Reshaping a minibinder against an SCP domain protein

The binder covered an exposed strand edge on its target, an SCP domain-containing protein from Alphaproteobacteria. Such an edge offers backbone hydrogen bonds to a partner strand, and this one was flanked by histidines and nonpolar patches. All structures and outcomes described here came from predictions, not from experiments.

Target sequence: MTTLPDLPKTEIAIIQMTNAFRREQKLGTLSSNKQLAAAARAYAAYLAKTGALSHTADGRSMDARVRAQGYRFCWLAENLSWRRDQKGYSTSALAGTVVTGWKNSPGHRANMASPKVTQIGVGVARAPGETPTFYSVQIMGRPPGAGCPEVPRR

Starting minibinder, 70 residues: MSAWDEERDLTLPPDEVEGLTIEEVRAALRRRAGLDPDDDFEIMQASPAIGQNDDGEFRPGDYFIRYRRR

Predicted structure:
Amino acid sequence: MTTLPDLPKTEIAIIQMTNAFRREQKLGTLSSNKQLAAAARAYAAYLAKTGALSHTADGRSMDARVRAQGYRFCWLAENLSWRRDQKGYSTSALAGTVVTGWKNSPGHRANMASPKVTQIGVGVARAPGETPTFYSVQIMGRPPGAGCPEVPRR
Amino acid sequence: MSAWDEERDLTLPPDEVEGLTIEEVRAALRRRAGLDPDDDFEIMQASPAIGQNDDGEFRPGDYFIRYRRR
């Protein structure tokens, strides 16, 4: 019996668990942002389709991807996750294992605990094939403002 | 028929794994974990990260892997 998650609910759960972690660290919560979500979902789908796992798999940098969705920023960070299990995952199990893995990795943990970010978007996609395989993309950002100028295009 | 051992975590430097697929990462994992060519192992999770530093530059973090072997 293979358990499969609800992907949109997994995205919401990842945001909720990220914010639970931030509250434990005495940081402000991140608000959902539609442009970051769109970038994250599109990239998760691309990774799932191609089987690639890198921050530049589509030939673009992460900042180019969020700018393509109209997101302006002074700060940006991205965590990716690839997960596979023949038994699959419930919604909460996939979100939990993804976030726990990031919390246990210094670079990913630092991104989630950054005091510089205020907004978040998450996308989760399933790769084709029999073995349940999922790509998750978490993008955290801060829009420009006083003391935090917009990062210029390259 | 060997049973899978307990899951293990490992990080890889980002410059060793930049742009690699999961299958290409298997060779880097084998070297770093000291696995013989005949060892059977399975990657359960792979996770790259990238973030901005105070100079405004995007810097990759360590690449996180969870795996098991038999």
């Amino acid at each position: 019996m293979t358990t499969l998650p609800d992907l949109p609910k997994t995205e919401i759960a990842i945001i909720q668990m990220t914010n639970a972690f931030r509250r434990e660290q005495k940081l402000g919560t991140l608000s959902s942002n539609k442009q970051l979500a769109a970038a994250a979902r599109a990239y998760a789908a691309y990774l799932a389709k191609t089987g690639a796992l890198s921050h530049t798999a589509d030939g673009r940098s992460m900042d180019a991807r969020v700018r393509a969705q109209g997101y302006r920023f002074c700060w940006l960070a991205e965590n990716l996750s690839w997960r596979r299990d023949q038994k699959g995952y419930s919604t909460s199990a996939l979100a939990g294992t993804v976030v726990t893995g990031w919390k246990n990795s210094p670079g990913h943990r630092a991104n989630m605990a950054s005091p510089k970010v205020t907004q978040i978007g998450v996308g989760v996609a399933r790769a084709p094939g029999e073995t349940p395989t999922f790509y998750s993309v978490q993008i955290m950002g801060r829009p420009p403002g006083a003391g935090c100028p917009e990062v210029p295009r390259r | 028929m060997s049973a899978w051992d307990e899951e293990r975590d490992l990080t890889l430097p980002p410059d060793e794994v930049e742009g690699l697929t999961i299958e290409e990462v298997r060779a880097a994992l084998r070297r770093r974990a000291g696995l013989d060519p005949d060892d059977d192992f399975e990657i359960m999770q792979a996770s790259p990260a990238i973030g901005q530093n105070d100079d405004g530059e995007f810097r990759p973090g360590d690449y996180f892997i969870r795996y098991r072997r038999r």

At the start, the binder's second strand paired with the target's backbone between Leu76 and Arg84. Binder Ile22 lay against target Leu53 and Trp82, while binder Phe58 covered a patch around target Met62 and Phe73. Each step mutated the working design, meaning the best binder so far, and was judged against it.

Step 1. Ala46→Val and Ile50→Ala changed the pairing strand, where Ala46 had touched target Trp82 and Ile50 had rested on target His55, Met62 and Glu78. The pair was predicted to be deleterious and was dropped. Val46 added contact with target Leu53, but Ala50 lost isoleucine's partners and lay against target Gly107 and His108. Alanine may have been too small for that site, although valine could have shared the blame.

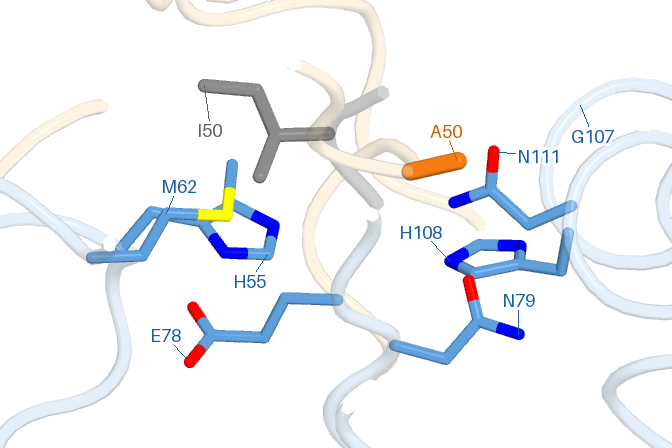
Ile50→Ala, with the old side chain in gray, the new one in orange, and target residues including His55, Met62 and His108 in blue. These views use one predicted model apiece and draw its polar contacts as dashes; some don't hold up in repeat predictions, and the text doesn't count them.

Step 2. Leu35→Phe, Ala49→Leu and Gln52→Arg came together. Leu35, in a loop, had no lasting target contact; on the pairing strand, Ala49 had touched target His108, and Gln52 had hydrogen-bonded to the backbone of target Cys74 and Leu76. Predicted binding was greatly reduced, and the set was discarded. The binder could not be placed reliably, so no new contacts could be read. Larger side chains may have crowded the paired strands.

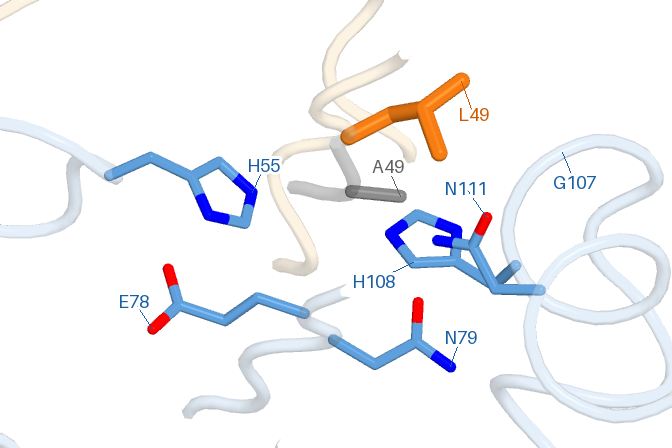
Ala49→Leu, shown with target His55, Asn79 and His108.

Step 3. Ile22→Leu altered a residue in the first helix that had leaned on target Leu53 and Trp82. The modelled interface improved, and Leu22 entered the working design. Leucine stayed against Trp82 but no longer reached Leu53, so the contacts did not explain the gain.

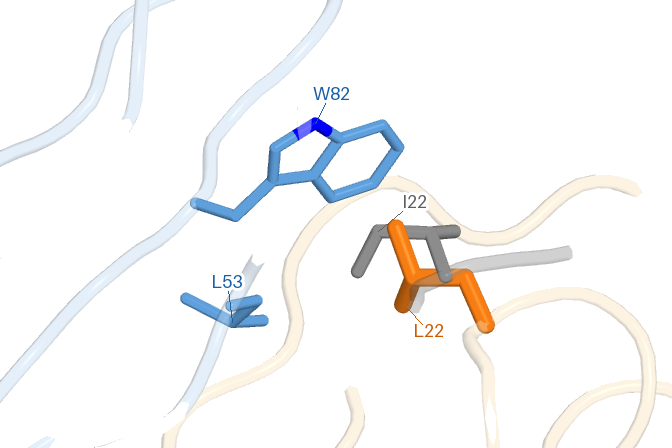
Ile22→Leu beside target Leu53 and Trp82.

Step 4. Phe64→Lys and Arg66→Gln changed the fourth strand. Phe64 had covered target Gly101, Asn104 and Ser105, and Arg66 had sat near the like charge of target Arg83. This variant came out far behind in the prediction and was set aside. Gln66 hydrogen-bonded to Arg83, while Lys64 retained only Ser105. Losing the aromatic surface probably outweighed any relief of repulsion, though neither mutation was tried alone.

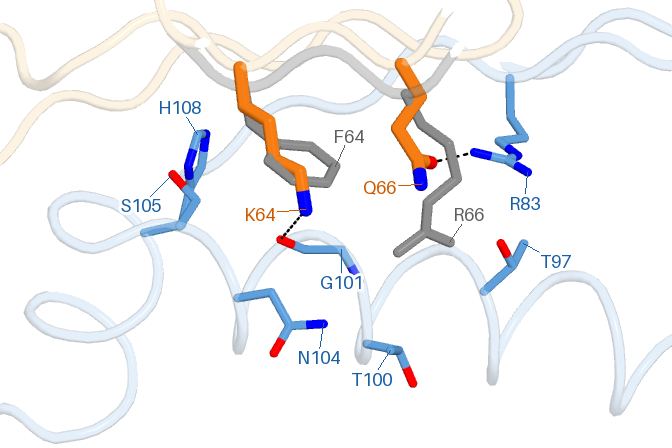
Phe64→Lys and Arg66→Gln, with target Arg83, Gly101, Asn104 and Ser105.

Step 5. Pro48→Thr and Ala49→Ser fell in the middle of the pairing strand. Pro48 had nestled against target Leu53, His55 and Leu80, and Ala49 against target His108. The change was predicted to be beneficial, and both were carried forward. Thr48 kept proline's partners and added a side-chain hydrogen bond to His55, while the Ser49 backbone bonded to His108. Binder Asp54 also gained a salt bridge with target Lys116. Threonine suits strands much better than proline does, which may have helped, but serine's share could not be separated.

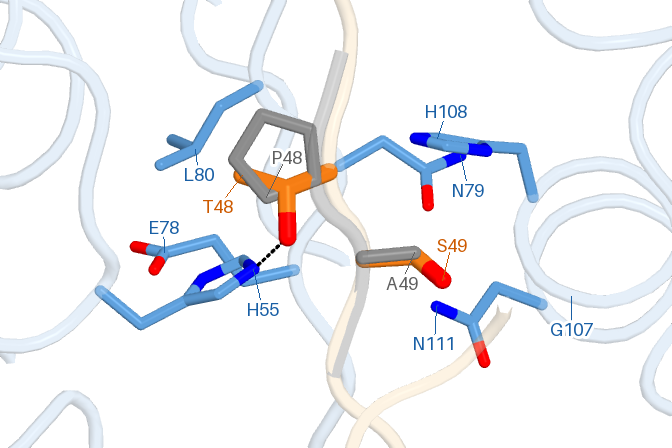
Pro48→Thr and Ala49→Ser, with target His55, Leu80 and His108.

Step 6. Leu22→Ile, Val25→Ile and Arg31→Glu all lay in the first helix, and in the current model none of the old residues held a steady target contact. Predicted binding was improved, and all three were kept. Ile22 touched target Leu53 and Trp82 and formed a backbone hydrogen bond with target Gly51; Ile25 and Glu31 stayed off the interface. Since leucine had won in step 3, either the preference at position 22 depended on its surroundings or the other mutations helped indirectly.

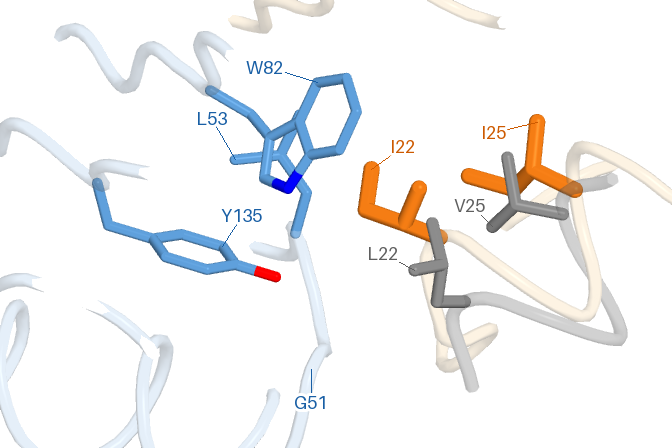
Leu22→Ile and Val25→Ile, with the old binder laid onto the new pose near target Gly51, Leu53 and Trp82.

Step 7. Thr48→His, Ile50→Lys and Phe58→Ile were combined. Thr48 had touched target His55 and Leu80; Ile50, target His55, Met62 and Glu78; and third-strand Phe58, target Met62, Asp63, Phe73 and Leu76. The modelled interface deteriorated sharply, and none was retained. His48 and Lys50 preserved the backbone pairing, but Ile58 only grazed Met62 and Asp63. Uncovering that largely nonpolar patch was a plausible cause, though not an isolated one.

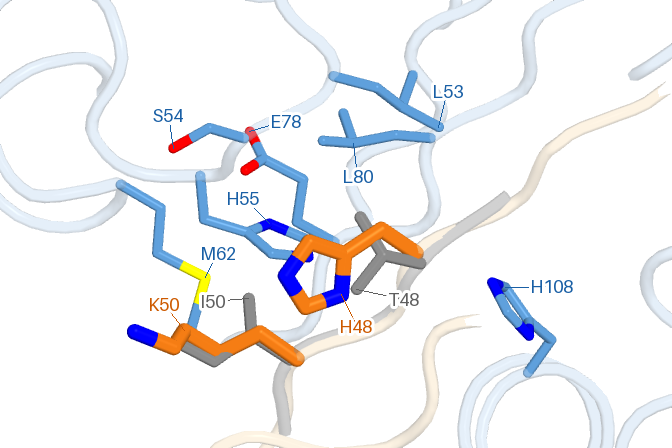
Thr48→His and Ile50→Lys, with target His55, Met62, Glu78 and Leu80.

Step 8. Thr48→Pro and Ser49→Ala restored the starting residues where threonine and serine had met target His55, Leu80 and His108. The reversal was predicted to be strongly damaging and was rejected. Local contacts largely survived, yet binder Thr21 and Ile22 lost their hold on target Gly51. As in step 5, the threonine and serine pair was favored, perhaps because the strand's shape affected how the rest of the binder sat.

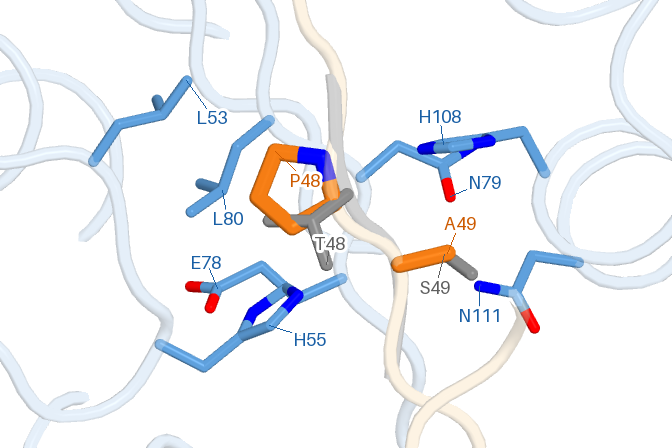
Thr48→Pro and Ser49→Ala, with target Leu53, His55, Leu80 and His108.

Step 9. Ser47→Tyr replaced a pairing-strand residue touching target His108, and Phe58→Val replaced the ring on the target's Met62 and Phe73 patch. Predicted binding was reduced, so the working design stood. Tyr47 reached target Ser81, Arg83 and Gly101 and hydrogen-bonded to Arg83, whereas Val58 merely brushed Met62. The added contacts apparently failed to make up for the missing ring, although tyrosine may have carried its own cost.

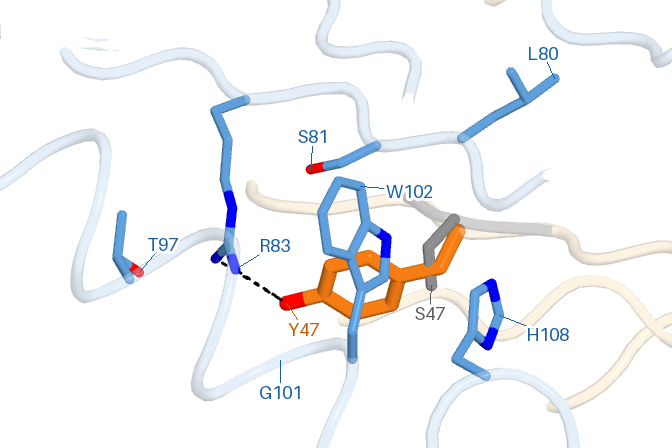
Ser47→Tyr among target Ser81, Arg83, Gly101 and His108.

Step 10. Ala46→Asn and Gly51→Asn enlarged two pairing-strand residues. Ala46 had sat against target Trp82, and binder Gly51 had skimmed target Leu76, Ala77 and Asn111. The prediction put this variant far behind, and it was dropped. Both asparagines kept those neighbors, but the backbone bonds from binder positions 44 and 46 to target Arg84 and Arg83 disappeared. Bulkier polar groups may have loosened that end of the pairing.

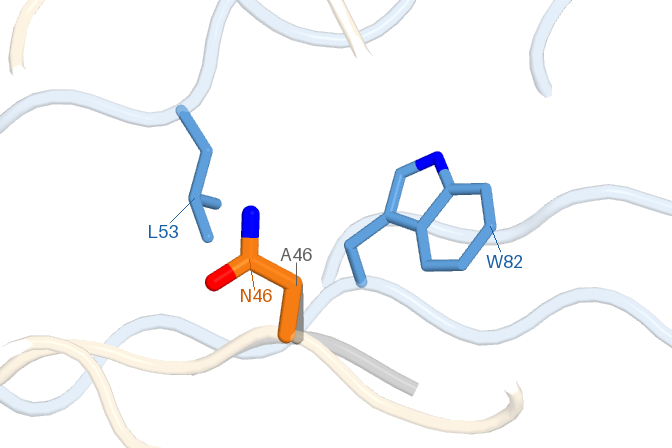
Ala46→Asn next to target Leu53 and Trp82.

Step 11. Ile50→Gln put a polar side chain where isoleucine had rested on target His55, Met62 and Glu78. It was predicted to be neutral, and Ile50 remained. Glutamine still lay against His55 and Met62 and kept the position's backbone hydrogen bonds, suggesting that its methylene groups could stand in for isoleucine.

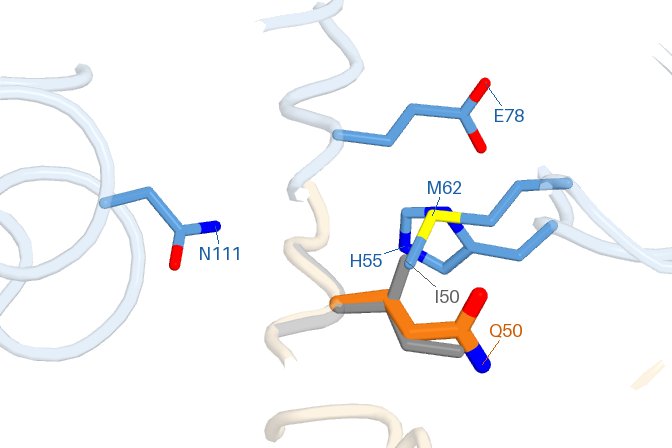
Ile50→Gln, with target His55, Met62, Glu78 and Asn111.

Step 12. Tyr63→Phe removed the hydroxyl from a fourth-strand residue that had both touched target Leu53 and hydrogen-bonded to its backbone. Predicted binding was essentially unchanged, and tyrosine stayed. Phe63 lost the bond but still rested on Leu53, so the hydroxyl seemed to contribute little.

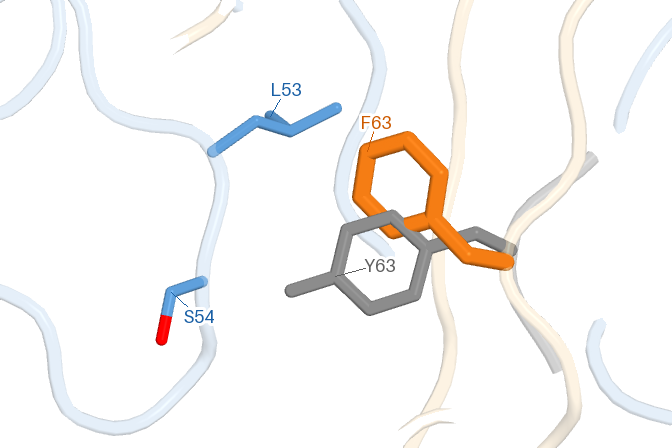
Tyr63→Phe beside target Leu53 and Ser54.

Step 13. Ile50→Val shortened the side chain lying on target His55, Met62 and Glu78. The mutation was predicted to be tolerated, without a gain, and was not adopted. Valine kept all of isoleucine's partners, probably because it offered a similar branched, strand-friendly shape.

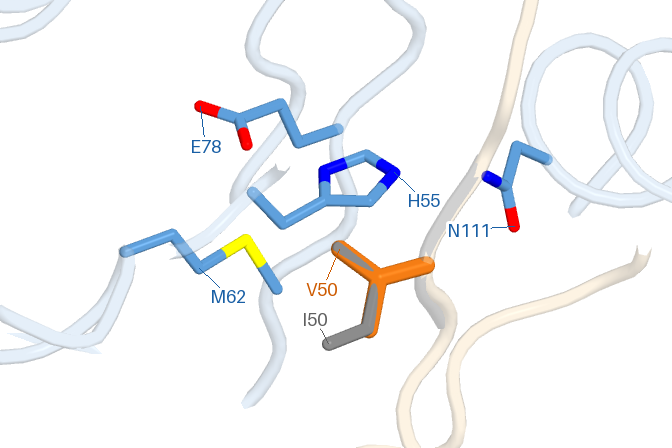
Ile50→Val, with target His55, Met62, Glu78 and Asn111.

Step 14. Glu23→Lys, Met44→Leu and Gly56→Glu were spread across the binder. Helix residue Glu23 had formed a salt bridge with target Arg84, Met44 had paired with that arginine's backbone, and third-strand Gly56 had no stable partner. The modelled interface deteriorated, and the set was discarded. Leu44 kept the backbone bond, Glu56 scarcely reached target Val151 and Pro152, and Lys23 lost the salt bridge. Reversing the charge near Arg84 was the likeliest of the three causes.

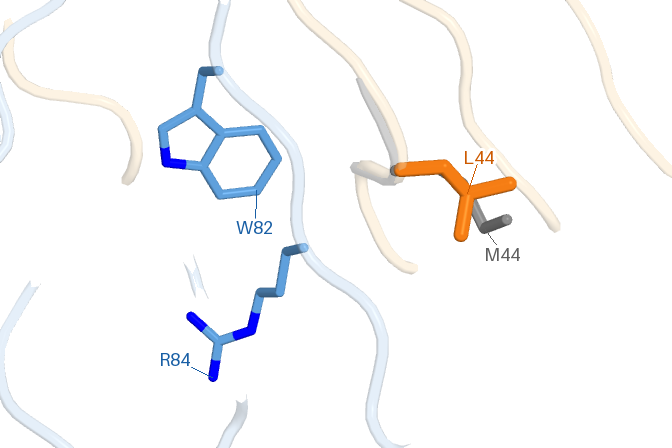
Met44→Leu near target Trp82 and Arg84.

Step 15. Ile22→Val, Ala46→Gly and Asn53→Val were made together. Ile22 had contacted target Gly51, Leu53 and Trp82, Ala46 had paired with Trp82, and Asn53 had lightly touched target Trp75. The combination was predicted to be highly deleterious and was not kept. Val22 traded Leu53 for target Tyr135, Val53 made no lasting contact, and Gly46 paired with target Leu80 instead of Trp82. Binder Met44 also lost its bond to target Arg84, suggesting that flexible glycine may have let the strand slip.

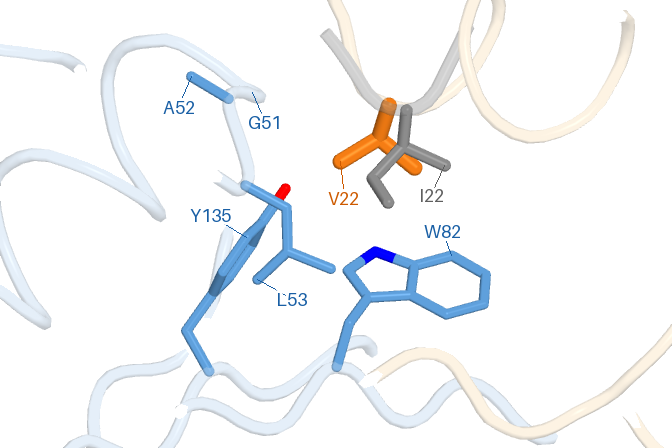
Ile22→Val, with target Gly51, Leu53, Trp82 and Tyr135.

Step 16. Thr48→Trp placed a large ring where threonine had touched target His55 and Leu80. It came out behind in the prediction, and Thr48 stayed. Trp48 kept the backbone bonds but spread over target Leu53, Ser54 and His55, while binder Ile22 lost target Gly51 and Leu53. The ring probably competed with the binder's helix for that surface.

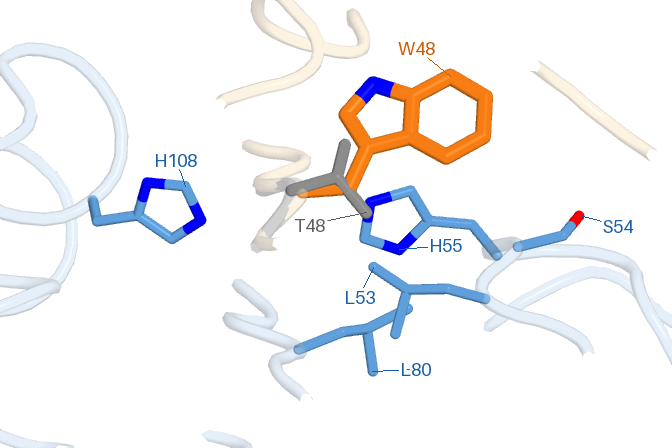
Thr48→Trp, with target Leu53, Ser54, His55 and Leu80.

The best design overall was the one made in step 6. It came out far ahead of the start in the prediction, with a confidently modelled interface. It carried Val25→Ile, Arg31→Glu, Pro48→Thr and Ala49→Ser, with position 22 back at isoleucine.

Final sequence: MSAWDEERDLTLPPDEVEGLTIEEIRAALRERAGLDPDDDFEIMQASTSIGQNDDGEFRPGDYFIRYRRR

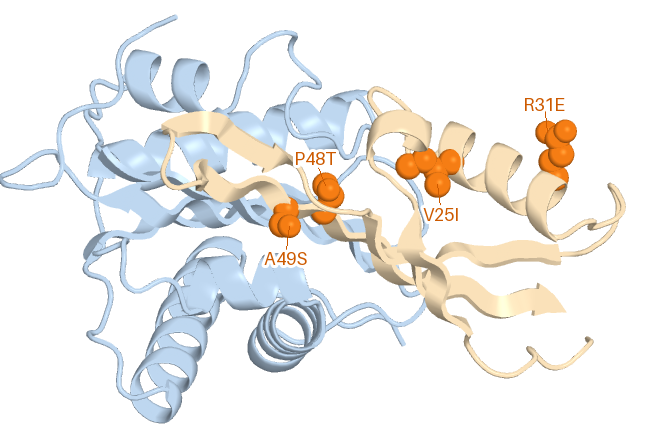
The whole final complex, with the target in pale blue, the binder in pale orange, and side chains that differ from the start as orange spheres.

Against this target, the predictions favored a binder strand, positions 44 to 52, hydrogen-bonded along the exposed edge. They preferred Thr48 with Ser49 over proline with alanine, and threonine over tryptophan at 48. Alanine appeared to suit position 46 against target Trp82, though its replacements were never tried alone. Position 50 accepted isoleucine, valine or glutamine, each of which reached target His55 and Met62.

Around that strand, the favored designs had a nonpolar residue at 22 near target Trp82, phenylalanines at 58 and 64, and an acidic residue at 23 facing target Arg84; tyrosine and phenylalanine served equally at 63. Mostly on the evidence of combined mutations, the predictions argued against giving up the rings at 58 and 64, reversing the charge at 23, or introducing side chains likely to kink, crowd or slacken the pairing strand.